Client: The site on this Streptomyces anti-sigma factor antagonist mixes greasy helical surface with arginines and small polar residues. How does a binder cover the grease without stranding the polar groups?

The target is: MTEDLHLAVEHTHGSLTVTTVTGEISFRTAPHLRARGLELIGQGHHQLVLDLSDVGFCDSAGLSALIGIWHAAQGAGGTLALAAVPDRLMRVLTLTGLHTVLPAYATVADALAAHQRDTA

The starting 90-residue minibinder is: SIREILKEMKKLFEENPEDPKTREKLRKLGKKAARKLREKVESLKSSSKSKKYRKMVSRAEKLAGEIPNFSVQEVDDFLMYVEALIELIN

Predicted starting complex, target first:
């Protein structure tokens, strides 16, 4: 609905798809984030990394959308990981233990390295 | 429903986030939400997921008890946590 959130597939590395998220992840944009993530999974991108380096903010609706995408990826036999997570989101993920379900990495390179170990 | 409890908590938080009466209401609602989430987790058949979810829900119930002593930011973080658990556990 809004034009202030964009997802762009940057590349695939084996079975892993890296997608850049740009804008704010908030109550207004969370439905769009969820819909775009589910669309990517429906297109066959089951092993998904969301690069959040250009995301300045993520609220509870945004986190819920990310978890919804994770559920869809799991249902398709794949995974969701996050890269370059904003500080507040990282703190909440760590405090709650959610990072044990929804992995978060400092960089896309770290997410790629972890994926290679898991698929080897 | 758990989502209705969360909605009420968010409304109370937005209206009077530092009021001790509001904090006591939030404590009670937070514990109620955590207990309902525990019921959903106990009904799950998956062993590995239910173990992780049980730990997260138990932590949420413990944190709810501390809401009267939380900073405003800590209450906001707790509400984010409850919403995430609702979505995670389905």
């Amino acid at each position: 609905m809004t034009e202030d959130l964009h997802l762009a597939v940057e590349h695939t590395h084996g079975s892993l798809t890296v997608t850049t998220v740009t804008g704010e992840i908030s109550f207004r944009t969370a439905p769009h984030l969820r819909a775009r993530g589910l669309e990517l999974i429906g297109q066959g991108h089951h092993q998904l990394v969301l690069d959040l380096s250009d995301v300045g903010f993520c609220d509870s609706a945004g986190l819920s959308a990310l978890i919804g995408i994770w559920h869809a990826a799991q249902g398709a036999g794949g995974t969701l990981a996050l890269a370059a997570v904003p500080d507040r989101l990282m703190r909440v993920l760590t405090l709650t233990g959610l990072h044990t379900v929804l992995p978060a990495y400092a960089t896309v390179a770290d997410a790629l390295a972890a994926h290679q170990r898991d698929t080897a | 429903s758990i989502r209705e409890i969360l909605k009420e908590m968010k409304k109370l938080f937005e209206e009077n986030p530092e009021d001790p009466k509001t904090r006591e209401k939030l404590r009670k609602l937070g514990k109620k939400a955590a207990r309902k989430l525990r019921e959903k987790v106990e009904s799950l058949k998956s062993s590995s997921k239910s173990k992780k979810y049980r730990k997260m829900v138990s932590r949420a119930e413990k944190l709810a008890g501390e809401i009267p002593n939380f900073s405003v930011q800590e209450v906001d973080d707790f509400l984010m946590y409850v919403e995430a658990l609702i979505e995670l556990i389905n």

Consultant: It starts mostly with its fourth helix. Binder Asp76 and Asp77 pair with target Arg88, and Asp77 also with Arg91, while binder Met80, Ala84 and Leu88 cover a hydrophobic strip including target Val92, Leu63 and Ile67. All structures and outcomes here are computed, with none checked by experiment.

Client: What does Asp77Val + Leu88Phe do?

Consultant: Predicted affinity decreases, and the mutant cannot be placed reliably on the target. Losing Asp77's salt bridges could matter, as could adding bulk where Leu88 meets target Ile67 and Trp70. The starting design remains the current lead.

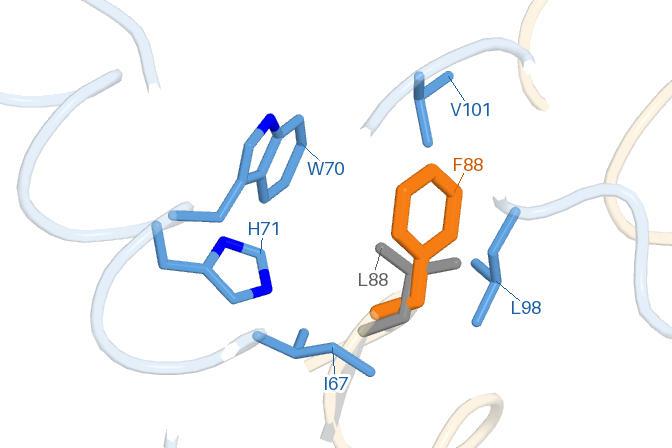
Leu88Phe near target Ile67, Trp70 and His71, with the old side chain gray, the new orange and target residues blue. Dashes in these pictures mark polar contacts in a single prediction; the text follows the consensus of the predictions, so the two can differ.

Client: And Lys52Met?

Consultant: Predicted affinity is far higher, making this the current lead. Lys52 hydrogen-bonds to the backbone of target Thr100, whereas methionine lies against Ile67, Trp70 and His71. The binder repositions, bringing its Lys49 to target His71 and Met56 to Ile67, while its Glu87 loses a salt bridge to Arg34. The new fit probably buries that greasy patch better.

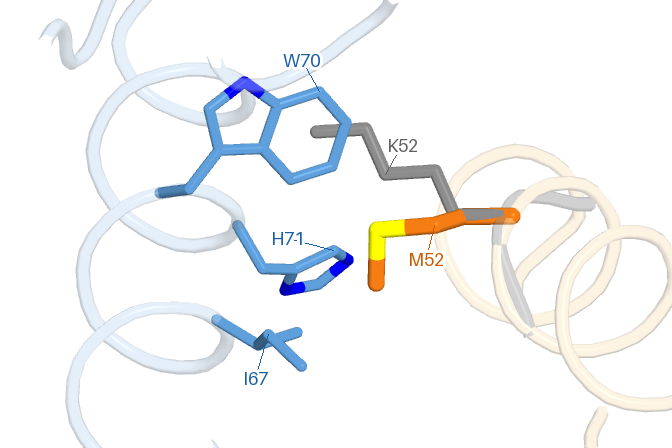
Lys52Met beside target Ile67, Trp70 and His71, with the old binder overlaid on the new pose.

Client: What about Met56Phe + Asp77Phe?

Consultant: This pair decreases predicted affinity sharply. Phe56 meets target Gly97 instead of Ile67, and Phe77 touches Arg88 and Arg91 without aspartate's salt bridges. The binder moves, taking Met52 off target Trp70 and His71. Either ring may be too bulky.

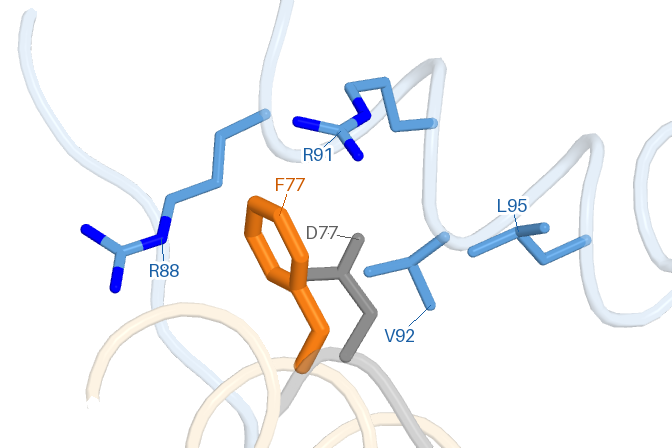
Asp77Phe among target Arg88, Arg91, Val92 and Leu95.

Client: How does Leu63Ile + Glu83Thr fare?

Consultant: Predicted affinity is lower. The binder's Leu63 reaches target Leu95 and Thr96, but isoleucine, branching nearer the backbone, keeps only Thr96. Thr83 still touches target Ser60, so lost hydrophobic coverage is a plausible cause, though neither swap is isolated.

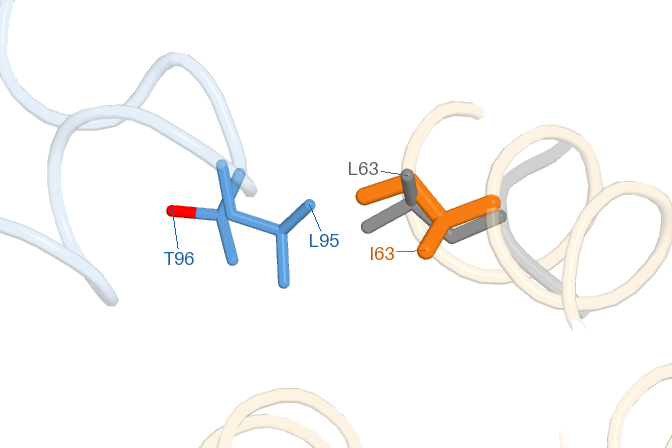
Leu63Ile by target Leu95 and Thr96.

Client: Lys49Tyr + Phe70Val?

Consultant: Predicted affinity is much lower. Tyr49 adds contact with target Trp70 and a hydrogen bond to the His71 backbone, but Val70 loses phenylalanine's faint touch on target Leu95. Binder Met56 also leaves Ile67, and Glu87 leaves Ser60. Phe70 might support the binder's own shape.

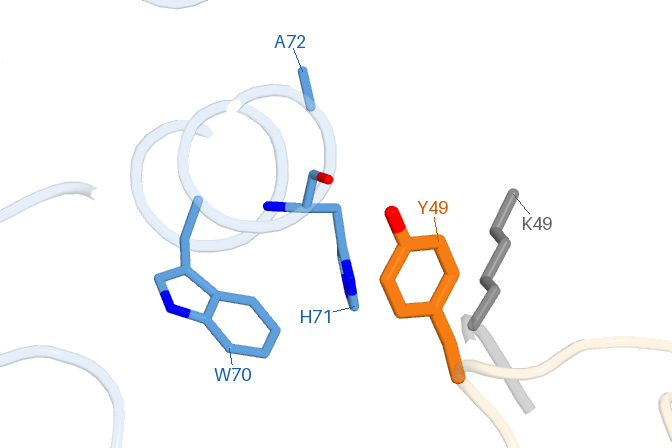
Lys49Tyr near target Trp70, His71 and Ala72.

Client: What happens with Met80Ala + Glu87Leu?

Consultant: There is a large decrease in predicted affinity, and no dependable binding arrangement emerges. Alanine cannot match Met80's reach across target Asp59, Ser60, Arg88 and Val92. Leucine cannot reproduce Glu87's hydrogen bonds to Ser60 and the Ala61 backbone. Either loss could be responsible.

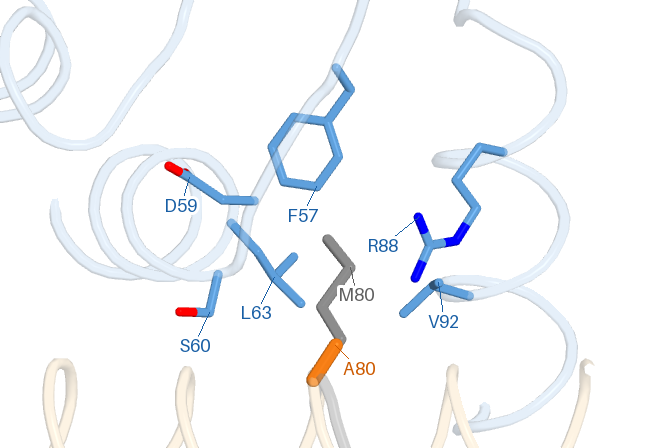
Met80Ala overlaid on the earlier design's pose, near target Asp59, Ser60, Arg88 and Val92.

Client: And Arg59Asn + Gln73Arg?

Consultant: Predicted affinity decreases. Arg59 hydrogen-bonds to the backbone of target Leu95 and Thr96, while the shorter asparagine reaches only Thr96. Binder Leu63 loses Leu95 too. Meanwhile, Arg73 puts a positive charge beside target Arg91, which probably repels it.

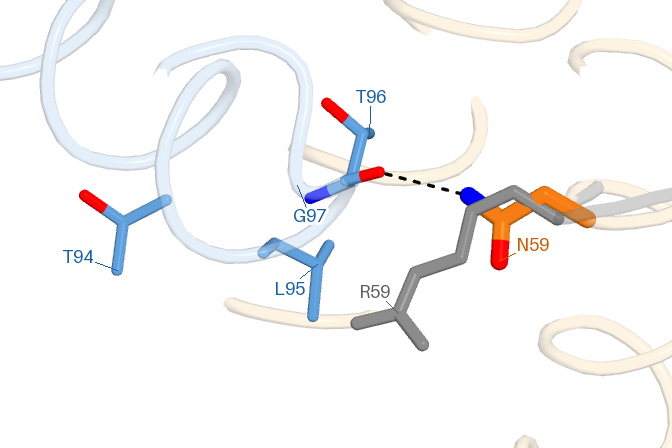
Arg59Asn beside target Leu95, Thr96 and Gly97.

Client: What comes of Lys49Arg + Leu88Thr?

Consultant: Predicted affinity increases, and the mutant becomes the current lead. Arg49 rests against target His71 as lysine does. Thr88 trades leucine's contact with target Ile67 for a hydrogen bond to Ser64. Pairing two hydroxyls may suit this polar spot, although the swaps share the credit.

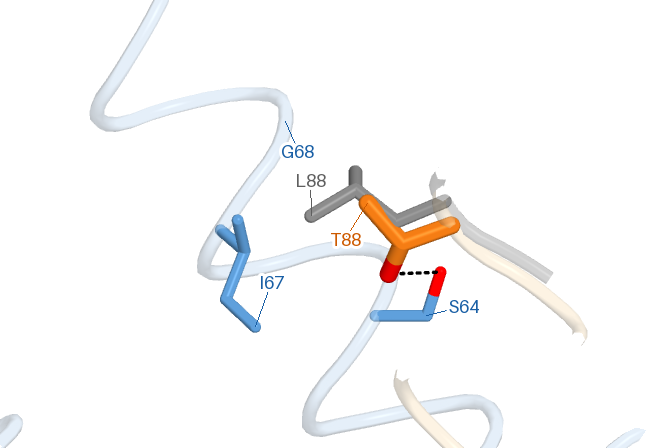
Leu88Thr near target Ser64, Ile67 and Gly68.

Client: Ala84Glu?

Consultant: Predicted affinity is far lower, with the binder's placement left uncertain. Ala84 fits against the target's Ser60 and Leu63. Glutamate presumably crowds that space and pushes a charge toward leucine.

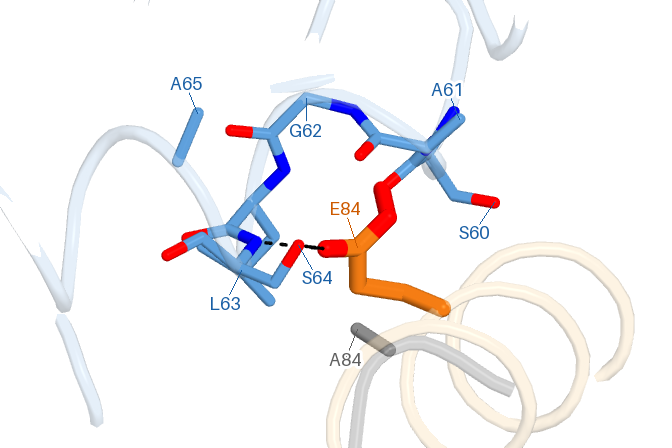
Ala84Glu by target Ser60, Leu63 and Ser64.

Client: How about Arg49Tyr + Met52Asp?

Consultant: Predicted affinity is about the same, so the current lead stays. Tyr49 keeps target His71, and Asp52 keeps Trp70 and His71. That cautions against attributing methionine's earlier gain to greasiness alone. Removing lysine may be what counts, or tyrosine may be compensating here.

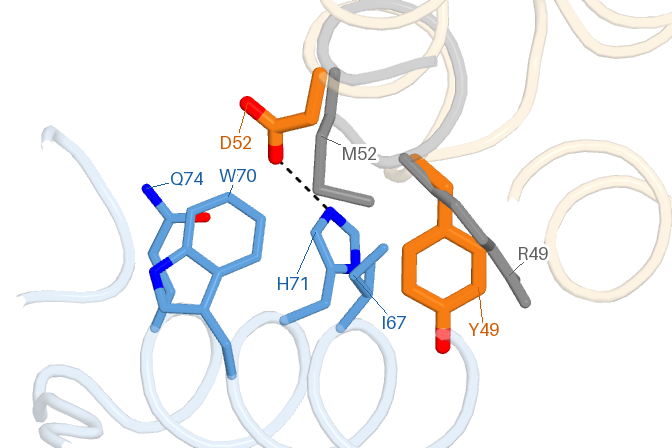
Met52Asp and Arg49Tyr near target Ile67, Trp70 and His71.

Client: What does Tyr53Asn + Asp77Leu give?

Consultant: Higher predicted affinity, so both swaps enter the current lead. Neither residue at 53 engages the target consistently. Leu77 gives up the salt bridge to target Arg91 but lies against it and Val92, while binder Met80 loses Arg88. Leucine plausibly suits arginine's hydrocarbon stem, though Asn53 could contribute indirectly. The earlier valine and phenylalanine mutants differ in shape and carry other swaps.

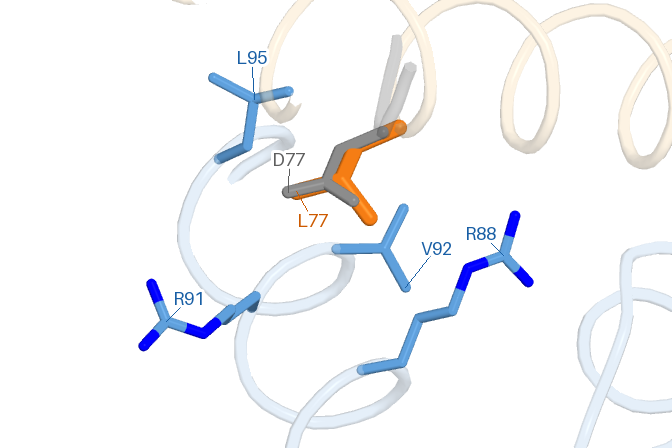
Asp77Leu among target Arg88, Arg91, Val92 and Leu95.

Client: And Leu63Asp?

Consultant: Predicted affinity decreases greatly. The binder's leucine covers target Leu95 and Thr96, whereas aspartate finds no lasting partner, and binder Glu87 loses Ala61. A short, charged side chain seems ill suited to this largely nonpolar surface.

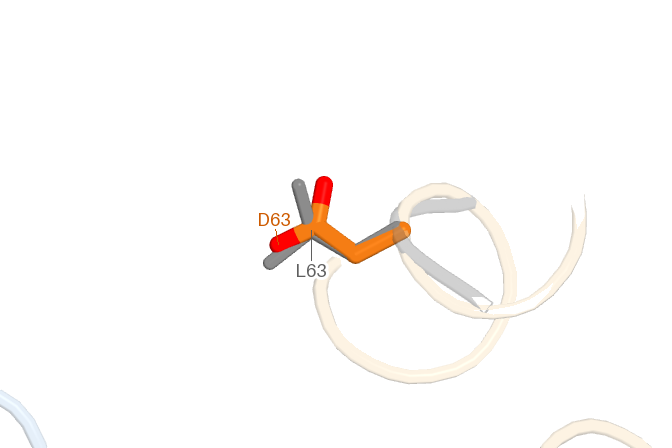
Leu63Asp, with the old binder overlaid on the new pose and no target residue near enough to draw.

Client: Arg49Pro?

Consultant: Predicted affinity barely changes, and the current lead keeps arginine. Proline still touches target His71 and removes a positive charge near target Arg34. Any relief may be offset by proline's backbone constraints, or the position may simply be permissive.

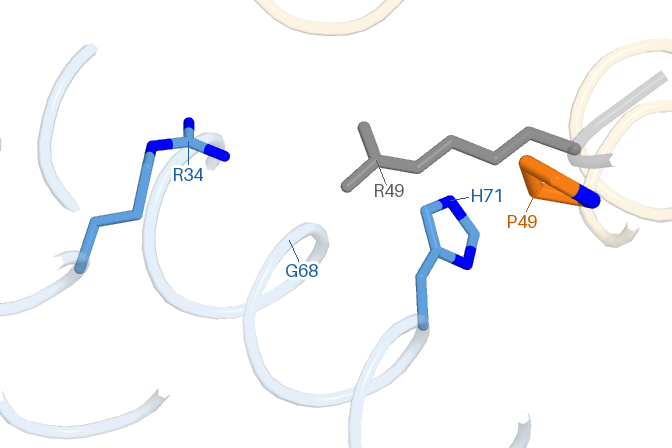
Arg49Pro near target Arg34, Gly68 and His71.

Client: What follows from Ser48Gln + Met80Asn?

Consultant: A lower predicted affinity. Position 48 stays essentially clear of the target. Asn80 hydrogen-bonds to the backbone of target Ser60 but abandons Asp59 and Val92. Binder Leu77 picks up Arg88, and Glu87 loses Ala61. The new bond probably cannot replace methionine's broad coverage.

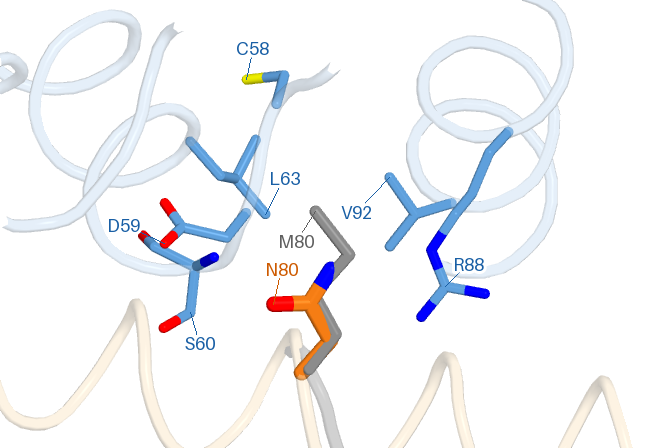
Met80Asn by target Asp59, Ser60 and Val92.

Client: And Ala34Val + Lys45Gly?

Consultant: Predicted affinity is essentially unchanged, and neither swap is kept. Neither binder position holds a contact with the target, before or after. Binder Glu87 loses Ala61 here too, suggesting that this loss alone does not explain the earlier decreases.

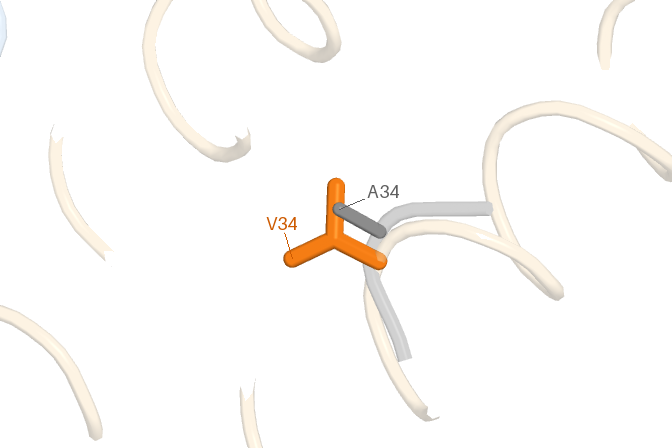
Ala34Val, with no target residue close enough to show.

Client: What about Leu77Trp + Met80Ile?

Consultant: Predicted affinity is much lower. Trp77 adds target Leu95 to leucine's contacts, but Ile80 retains only Ser60, losing Asp59 and Val92. Binder Gln73 also loses its hydrogen bond to target Arg91, and Glu87 comes off Ala61. Crowding by tryptophan and isoleucine's shorter reach could both contribute.

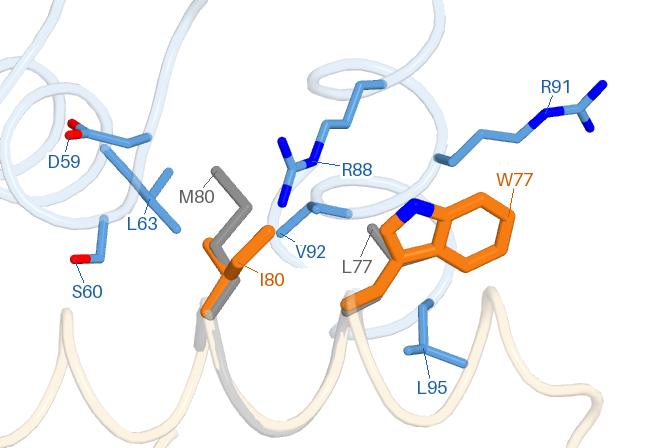
Leu77Trp and Met80Ile near target Ser60, Arg91, Val92 and Leu95.

Client: Which design comes out best overall?

Consultant: The one carrying Lys49Arg + Lys52Met + Tyr53Asn + Asp77Leu + Leu88Thr. Its predicted affinity is far higher than the starting design's, and its interface is modelled with confidence.

Its sequence is: SIREILKEMKKLFEENPEDPKTREKLRKLGKKAARKLREKVESLKSSSRSKMNRKMVSRAEKLAGEIPNFSVQEVDLFLMYVEALIETIN

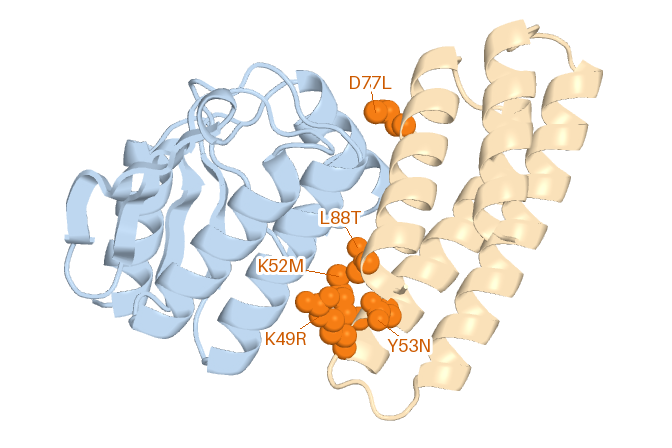
The final complex, with the target pale blue, the binder pale orange and side chains differing from the start as orange spheres.

Client: So what does this target want from a binder?

Consultant: The predictions favor well-fitted nonpolar side chains with polar partners around them. Binder Met52 covers target Trp70 and Val101, Met56 covers Ile67 and Leu98, and Leu63 covers Leu95 and Thr96. On the fourth helix, they favor leucine at 77 against target Arg91 and Val92, long, flexible methionine at 80, and small alanine at 84.

On the polar side, binder Arg59 bonds to the target's Leu95 backbone, Gln73 to Arg91, Asp76 to Arg88, Glu83 to Ser60, Glu87 to the Ala61 backbone and Thr88 to Ser64. Position 49 appears tolerant.

The clearest things to avoid are acidic residues at binder positions 63 and 84, and a return to lysine at 52. With less certainty, because those swaps come in pairs, the predictions also disfavor shorter side chains at 59 and 80, aromatic rings at 56 and 77, and a positive charge facing target Arg91.